# A minibinder against a predicted RecA/RadA-family phage recombinase

The starting design is a helical minibinder of 74 residues. Its target is a predicted phage recombinase of the RecA/RadA family from Actinomycetes, or possibly one domain of that protein.

Target sequence: MAKNVAFHEGLKVSLPVPNNTESGAPVKVGSLIGVTVTKEGQGGNPEGYASVWRHGAYDLPVTGAIASVGTPVYITSGNALTATATDNTLFGYALETKGSGAGVIRVALAQV

Starting design: SPEVEKKMRAFVRRFVEENGKGLTPNSVQFKIQASGDPEFNRLYDEFTGDGSDDGELMNAFLDLTMRVIREVLE

A model of the two together, with the target as the first chain:
């Protein structure tokens, strides 16, 4: 193990998130995106922070229809996942299809 | 969409009562979206005109949802 490792796996980092952000939640911090591993303020994180995975695939709620696998999924400033790019940040790519409205699908993070 | 907003408020009040107190707005939004509740999805379809792909309408629906959640939790 290199002594300059700040985080053991390099793809899980402590990031500032909204108060009481749940574990398993999508988050955006500037241009960084990921899914929380811990609840905010837990797992050795100070208040206002959570451990965040910056890669992988997760079953996450997405609003809007997804017509095909590989469709881009976006995150709002409020940490909601949506099918629309308008004023939103690329979060990942859908691994399933779904109809309109909100629903859970598997999403691969765009950190490739 | 005063009618959708009124229905959304009733839905959010019921959801918060059923899922406990102490939730933050972001936690409520996440739980609603993850719930698969057909009432929420009917509100989406009504607001967007049968699930339109209009990005401005989609964003407006998400903004309405968060605003209503904040109001209910006050």
């Amino acid at each position: 193990m290199a002594k300059n490792v700040a985080f053991h796996e390099g793809l899980k980092v402590s990031l500032p998130v909204p108060n009481n952000t749940e574990s398993g939640a999508p988050v955006k911090v500037g241009s960084l995106i990921g899914v929380t591993v811990t609840k905010e303020g837990q797992g050795g994180n100070p208040e206002g922070y959570a451990s965040v995975w910056r890669h992988g695939a997760y079953d996450l709620p997405v609003t809007g229809a997804i017509a095909s696998v590989g469709t881009p999924v976006y995150i709002t400033s409020g940490n909601a996942l949506t099918a629309t790019a308008t004023d939103n940040t690329l979060f990942g790519y859908a691994l399933e299809t779904k109809g309109s409205g909100a629903g859970v699908i598997r999403v691969a993070l765009a950190q490739v | 969409s005063p009618e959708v907003e009124k229905k959304m408020r009733a839905f959010v009040r019921r959801f918060v009562e059923e899922n406990g107190k102490g939730l933050t707005p972001n936690s409520v939004q996440f739980k609603i979206q993850a719930s698969g509740d057909p009432e929420f999805n009917r509100l989406y379809d009504e607001f967007t005109g049968d699930g339109s792909d209009d990005g401005e309408l989609m964003n407006a629906f998400l903004d309405l949802t968060m605003r209503v959640i904040r109001e209910v939790l006050e």

Every structure and binding outcome described here comes from computational prediction, not from measurement.

The binder meets the target mainly through helices 2, 3 and 4. From helix 2, Phe30 lies across the target's strand residues Ala25, Pro26 and Pro61, Gln33 hydrogen-bonds to target Thr63, and Lys31 forms a salt bridge with target Glu22. From helix 3, Phe40, Asn41, Tyr44 and Asp45 line the target segment from Ser100 to Ala102. From helix 4, Met58 and Leu62 rest on target Thr84 and Thr63 respectively, while Asn59 hydrogen-bonds to a target loop.

Each mutant is made from the best design so far, the incumbent, and compared with it. All swaps are in the binder.

## D45L

Here D45L sharply lowers predicted binding. Asp45, on helix 3, hydrogen-bonds to target Ser100, which a leucine side chain cannot do. The mutant cannot be placed reliably on the target, so the cause remains uncertain. The starting design stays the incumbent.

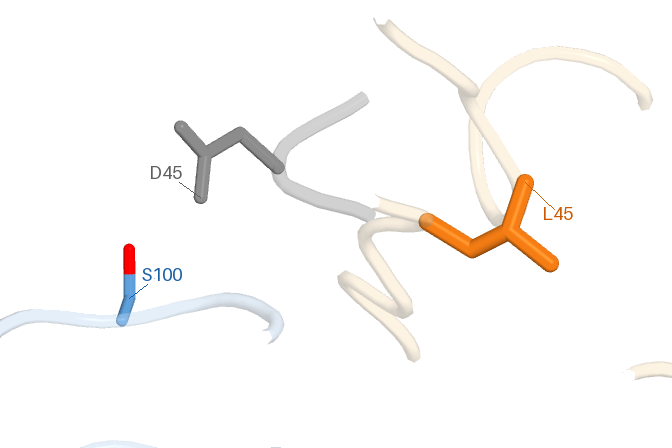
D45L laid onto the earlier design's pose beside target Ser100, with the old side chain gray, the new one orange and the target blue. Only one of the repeated predictions is pictured each time, with dashes for its possible hydrogen bonds; only those that persist from model to model count as bonds in the text.

## F30Y

For the F30Y mutant, predicted binding improves. The helix 2 ring keeps target Pro26 and Pro61 but leaves Ala25. Elsewhere, binder Met58 reaches target Ala83, and binder Gln33 loses its bond to target Thr63. Tyrosine preserves an aromatic face against the prolines, though the contacts show no clear role for its hydroxyl. F30Y is carried forward.

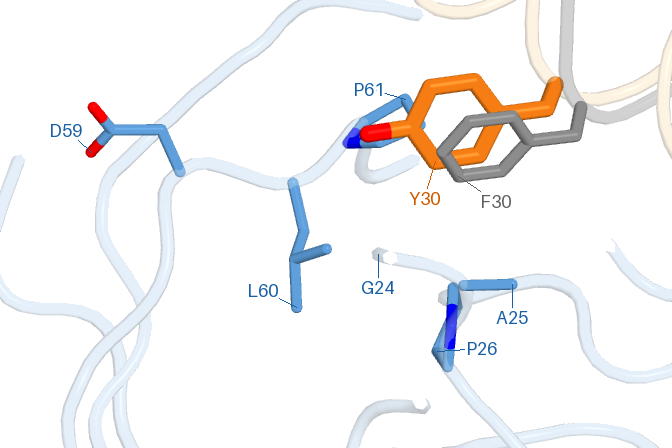
F30Y with target Ala25, Pro26, Asp59 and Pro61.

## G55T

When G55T is applied, binding is expected to weaken greatly. Gly55, on helix 4, only grazes target Thr84 and Thr86, and the mutant has no dependable bound arrangement. A side chain that branches at its beta carbon may fit poorly beside this loop. Gly55 stays.

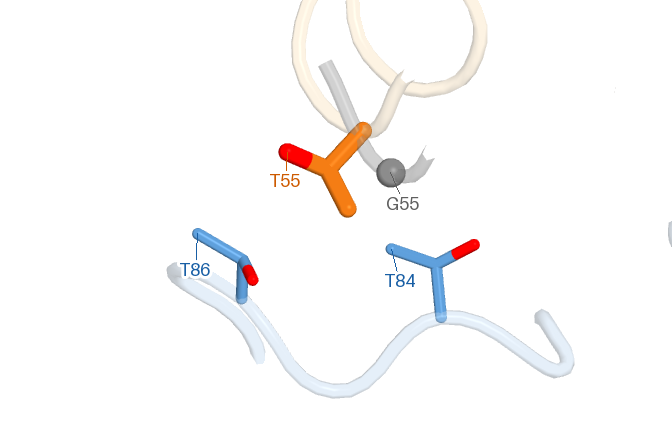
G55T beside target Thr84 and Thr86.

## N26D

With N26D, the binder's modelled hold is neither tighter nor looser. Both side chains skim target Pro18, Gly78 and Asn79 from helix 2, and binder Leu62 picks up target Thr82. So light a contact apparently tolerates a negative charge on a residue of similar size. The incumbent is unchanged.

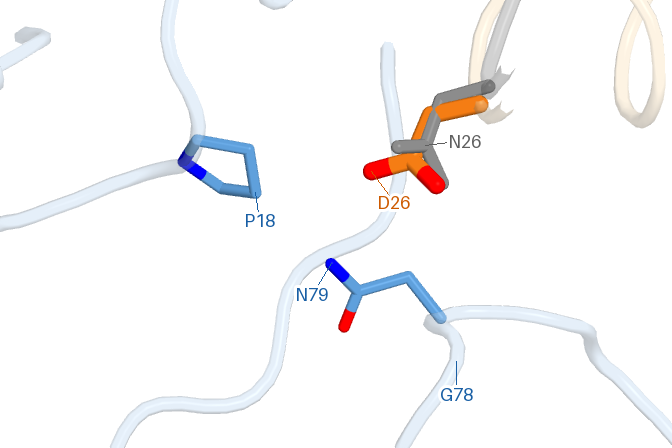
N26D near target Pro18, Gly78 and Asn79.

## Q33R

Here Q33R lowers computed binding by a wide margin. Gln33 lies against target Pro61 and Ala102, whereas the arginine mutant finds no convincing placement. A long, charged side chain probably suits these small nonpolar neighbours badly. The swap is dropped.

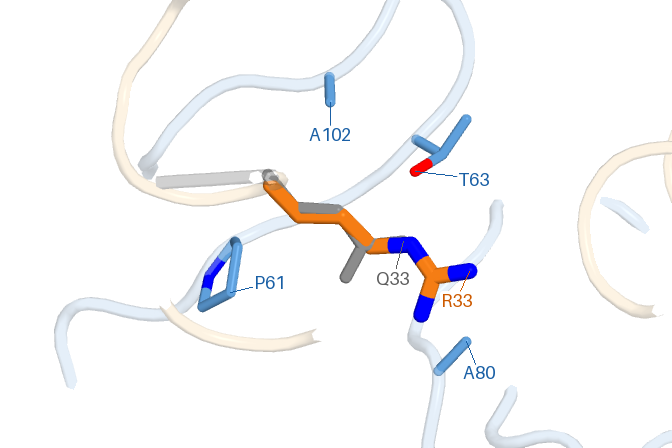
Q33R among target Pro61, Thr63, Ala80 and Ala102.

## N41L

For the N41L mutant, predicted binding persists about unchanged. Leucine trades the helix 3 asparagine's hydrogen bond to the backbone of target Ala102 for nonpolar contact there, and still meets target Gly101. Binder Asp45 loses its bond to target Ser100, and helix 4 contacts rearrange. New packing may offset the lost bonds. The incumbent keeps Asn41.

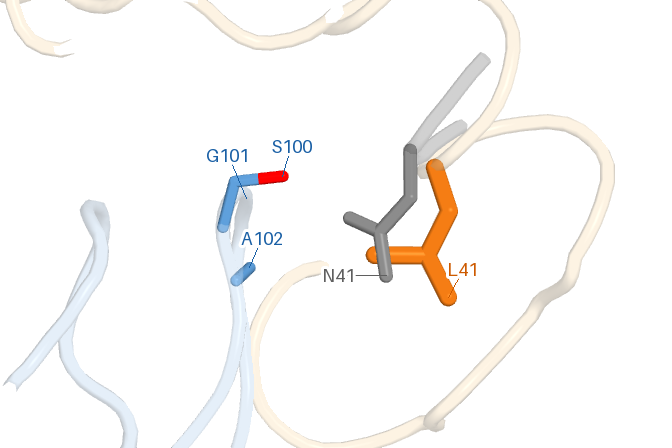
N41L beside target Ser100, Gly101 and Ala102.

## Y30N

When Y30N is applied, the modelled association weakens markedly. Asparagine still reaches target Pro61 but not Pro26, and a restored bond from binder Gln33 to target Thr63 does not compensate. It seems to take a broad ring to span both prolines. Tyr30 is retained.

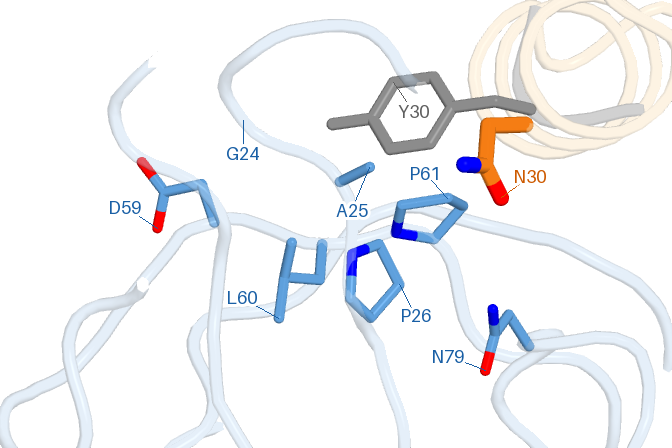
Y30N with target Pro26, Asp59 and Pro61.

## T24S and G55P

The swaps are T24S and G55P, and the predicted hold is tighter. In a binder loop, Ser24 meets target Asn20 as threonine did, while Pro55, like glycine, only brushes target Thr84 and Thr86. Binder Leu62 gains target Thr82, and binder Asp45 loses its bond to target Ser100. Proline may steady the early part of helix 4, but neither swap is tested alone, so neither can take the credit. Both are carried forward.

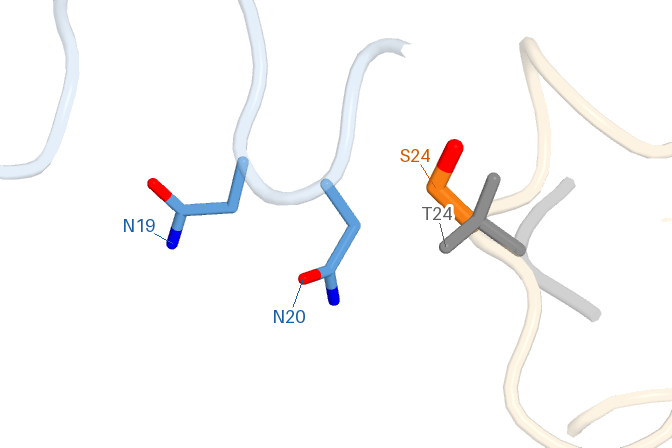
T24S beside target Asn19 and Asn20.

## Q33V

Here Q33V raises predicted binding. Valine keeps target Pro61 and Ala102, adds Val62, and forms a backbone-to-backbone hydrogen bond with target Gly103. A compact nonpolar side chain plausibly lets helix 2 settle closer to these strands, which would also fit the arginine result. Binder Met66 gains target Gly78, while binder Gln29 loses its bond to that glycine and binder Ala34 leaves target Pro61. This mutant becomes the incumbent.

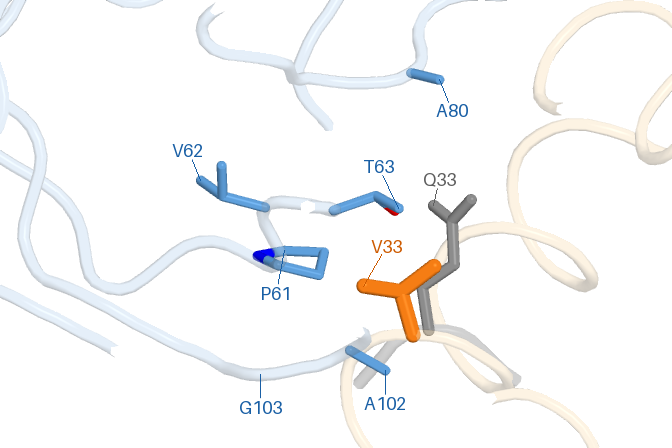
Q33V among target Pro61, Val62, Ala102 and Gly103.

## N26R

For the N26R mutant, computed binding deteriorates severely. In the incumbent, Asn26 rests against target Asn79; with arginine, no trustworthy complex emerges. Since aspartate was tolerated earlier, length or positive charge is the likely difficulty. Asn26 stays.

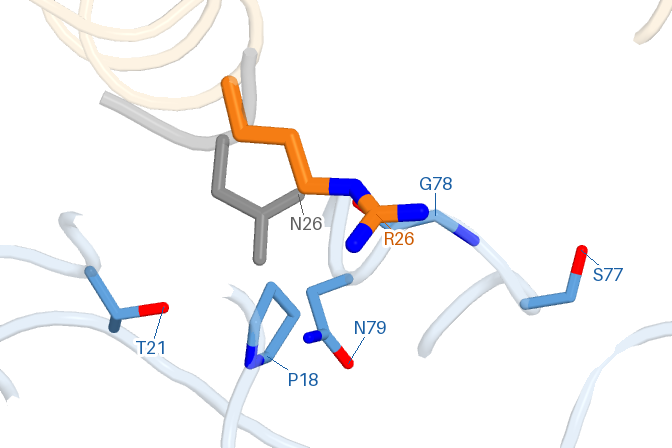
N26R near target Pro18, Gly78 and Asn79.

## Y30W and N59D

When Y30W and N59D are applied together, binding is expected to fall steeply. Tyr30 covers target Ala25, Pro26 and Pro61, and Asn59 bonds to target Asn88 and the Thr86 backbone. The mutant's position on the target is unresolved. Tryptophan may be too large, or aspartate may lack a needed hydrogen-bond donor, but the effects cannot be separated. Neither swap is kept.

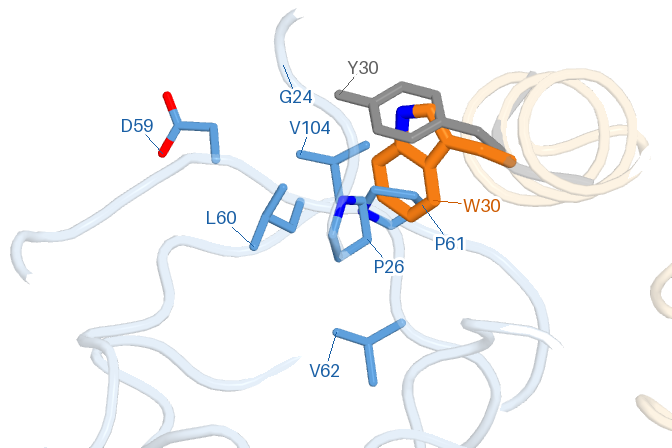
Y30W laid onto the earlier design's pose, with target Pro26, Pro61 and Val104.

## M58Y

With M58Y, the modelled hold is far looser. Met58 lies against target Thr84, and the tyrosine mutant has no reliable fit. A rigid ring may be too bulky where a flexible chain can follow the loop. The incumbent stands.

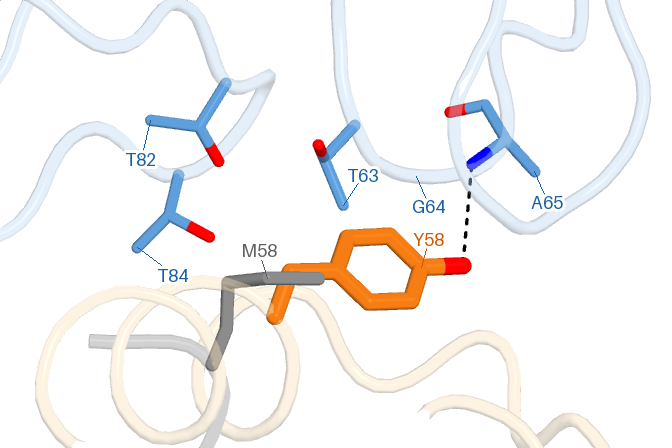
M58Y near target Gly64, Thr82 and Thr84.

## L62V

Here L62V greatly lowers predicted binding. Leu62 bridges target Thr63 and Thr82, but valine reaches only Thr63, and binder Met66 also parts from target Gly78. Valine is shorter and less favorable in a helix, and either property could contribute. Leu62 is retained.

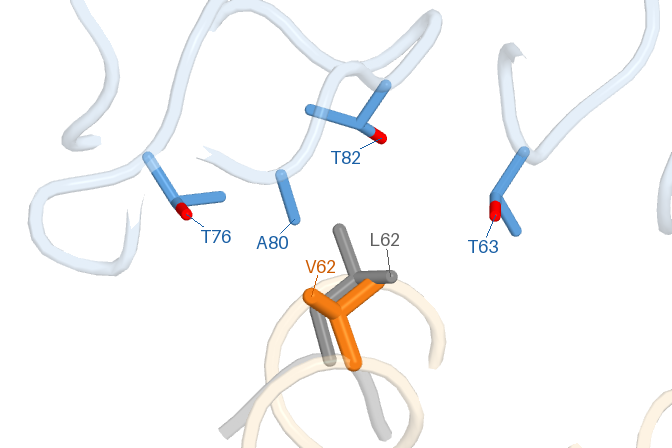
L62V among target Thr63, Thr76, Ala80 and Thr82.

## N41F

For the N41F mutant, expected binding deteriorates sharply. Phenylalanine cannot reproduce the bond from Asn41 to the backbone of target Ala102, and the complex becomes ill defined. Leucine gave up that bond without penalty, so the ring's size or shape is the likelier cause. The swap is discarded.

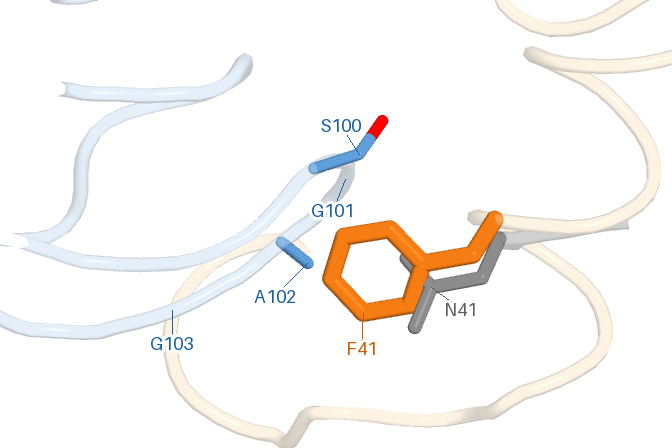
N41F laid onto the earlier design's pose, beside target Ser100 to Gly103.

## M58Q

When M58Q is applied, binding is predicted to strengthen. Glutamine lies against target Thr84 as methionine did, and binder Leu62 extends its contact to target Ala80. A flexible chain of similar length with a polar tip may better suit this threonine-rich loop, although no new hydrogen bond appears. M58Q joins the incumbent.

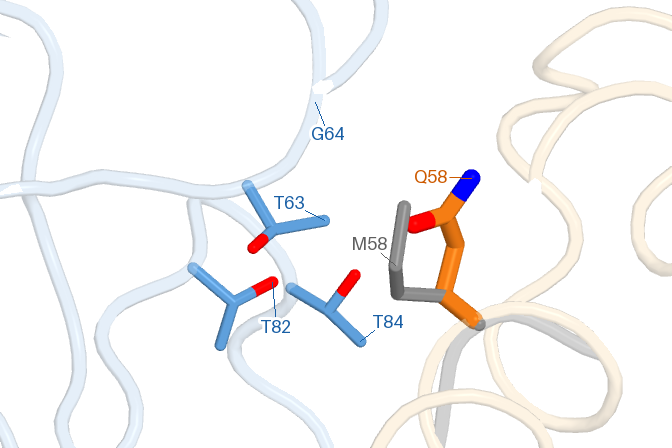
M58Q with target Thr63, Gly64, Thr82 and Thr84.

## Q58D

The swap is Q58D, and the computed hold is looser. Aspartate replaces glutamine's packing against target Thr84 with a hydrogen bond to it. That bond apparently does not repay the shorter reach or the cost of bringing a charge to the interface. Gln58 stays.

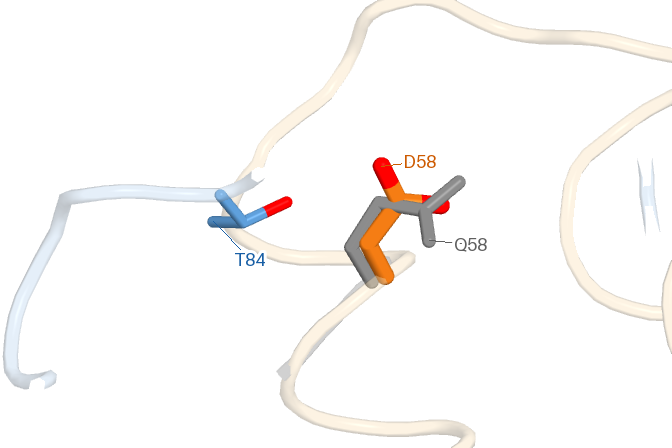
Q58D beside target Thr84.

## Y30N and L62N

Here Y30N and L62N together lower predicted binding. Asn30 keeps target Pro61 but loses Pro26. Asn62 merely skims target Thr63 and Thr82, where leucine covered both as well as Ala80. Binder Asn26 gains a bond to the backbone of target Gly78, while binder Gln29 leaves target Ala80. Both swaps remove nonpolar surface, though their shares in the loss are unknown. Neither is adopted.

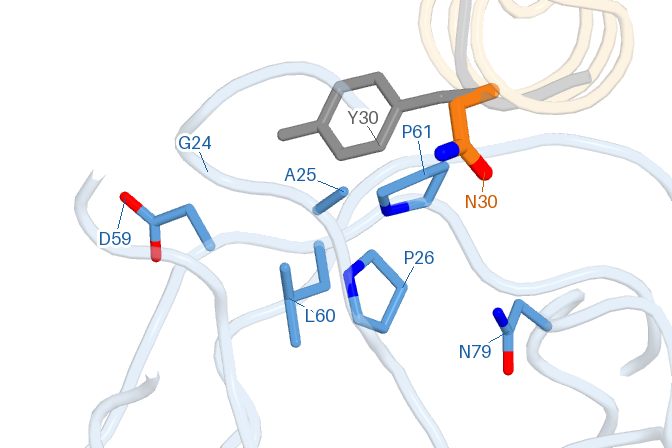
Y30N in the double mutant, with target Pro26, Asp59 and Pro61.

## N59H

For the N59H mutant, modelled binding deteriorates greatly. Asn59 bonds to target Asn88 and the Thr86 backbone, whereas histidine makes only glancing contact with that loop. Other contacts shift, including a new bond from binder Gln58 to target Thr84, without making up the loss. The ring probably cannot match the amide's bonding geometry. Asn59 remains.

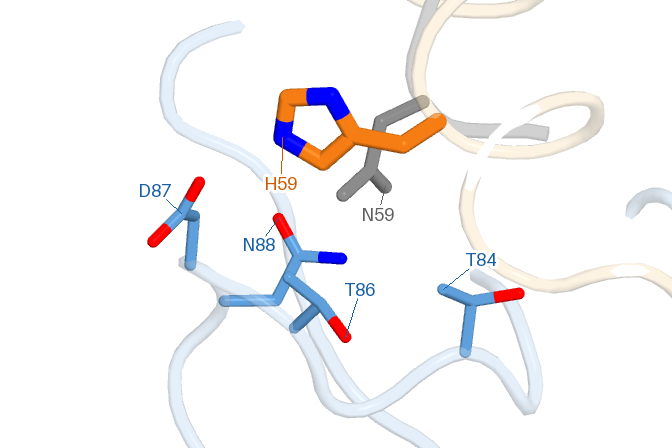
N59H beside target Thr84, Thr86, Asp87 and Asn88.

## N41D

When N41D is applied, binding is expected to weaken drastically. Aspartate loses the bond to the backbone of target Ala102 and finds no lasting partner. The whole binder shifts: its Tyr30 leaves target Pro26 and bonds to the backbone of target Asp59, and its Val33 leaves target Val62. Because neutral leucine was tolerated, a negative charge near the target backbone is the likely problem. The incumbent is unchanged.

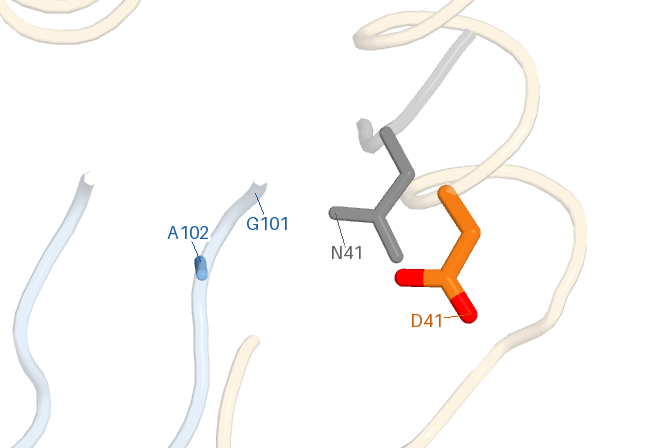
N41D near target Gly101 and Ala102.

## The final design: T24S, F30Y, Q33V, G55P and M58Q

The best design overall carries these five swaps and is predicted to bind far better than the start, with a confidently modelled interface.

Final sequence: SPEVEKKMRAFVRRFVEENGKGLSPNSVQYKIVASGDPEFNRLYDEFTGDGSDDPELQNAFLDLTMRVIREVLE

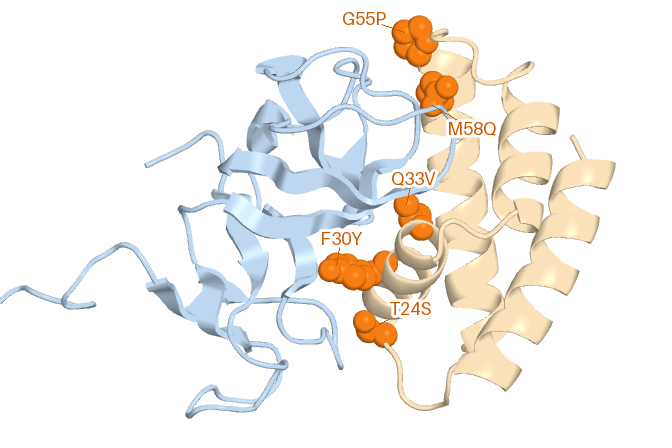
The whole final complex, with the target pale blue, the binder pale orange and the side chains that differ from the start as orange spheres.

## What this target wants from a binder

Against the target's strands, the predictions favor closely sized packing groups. Binder position 30 does best with an aromatic ring across target Pro26 and Pro61, tyrosine ahead of phenylalanine. Position 33 prefers compact valine beside target Pro61, Val62 and Ala102, and position 62 prefers leucine, which spans target Thr63, Ala80 and Thr82.

In and beside the target's loops, the predictions favor neutral amides: binder Asn59 bonding to target Thr86 and Asn88, binder Gln58 against target Thr84, and binder Asn41 at the backbone of target Ala102, where leucine serves about as well. The binder's Ser24 and Pro55 are supported only as a pair, and its Phe40 and Tyr44 line the interface but are untested.

The predictions disfavor arginine at binder positions 26 and 33, the aromatic rings tried at 41, 58 and 59, aspartate at 41 and 58, leucine at 45, threonine at 55, and smaller side chains at 30 and 62.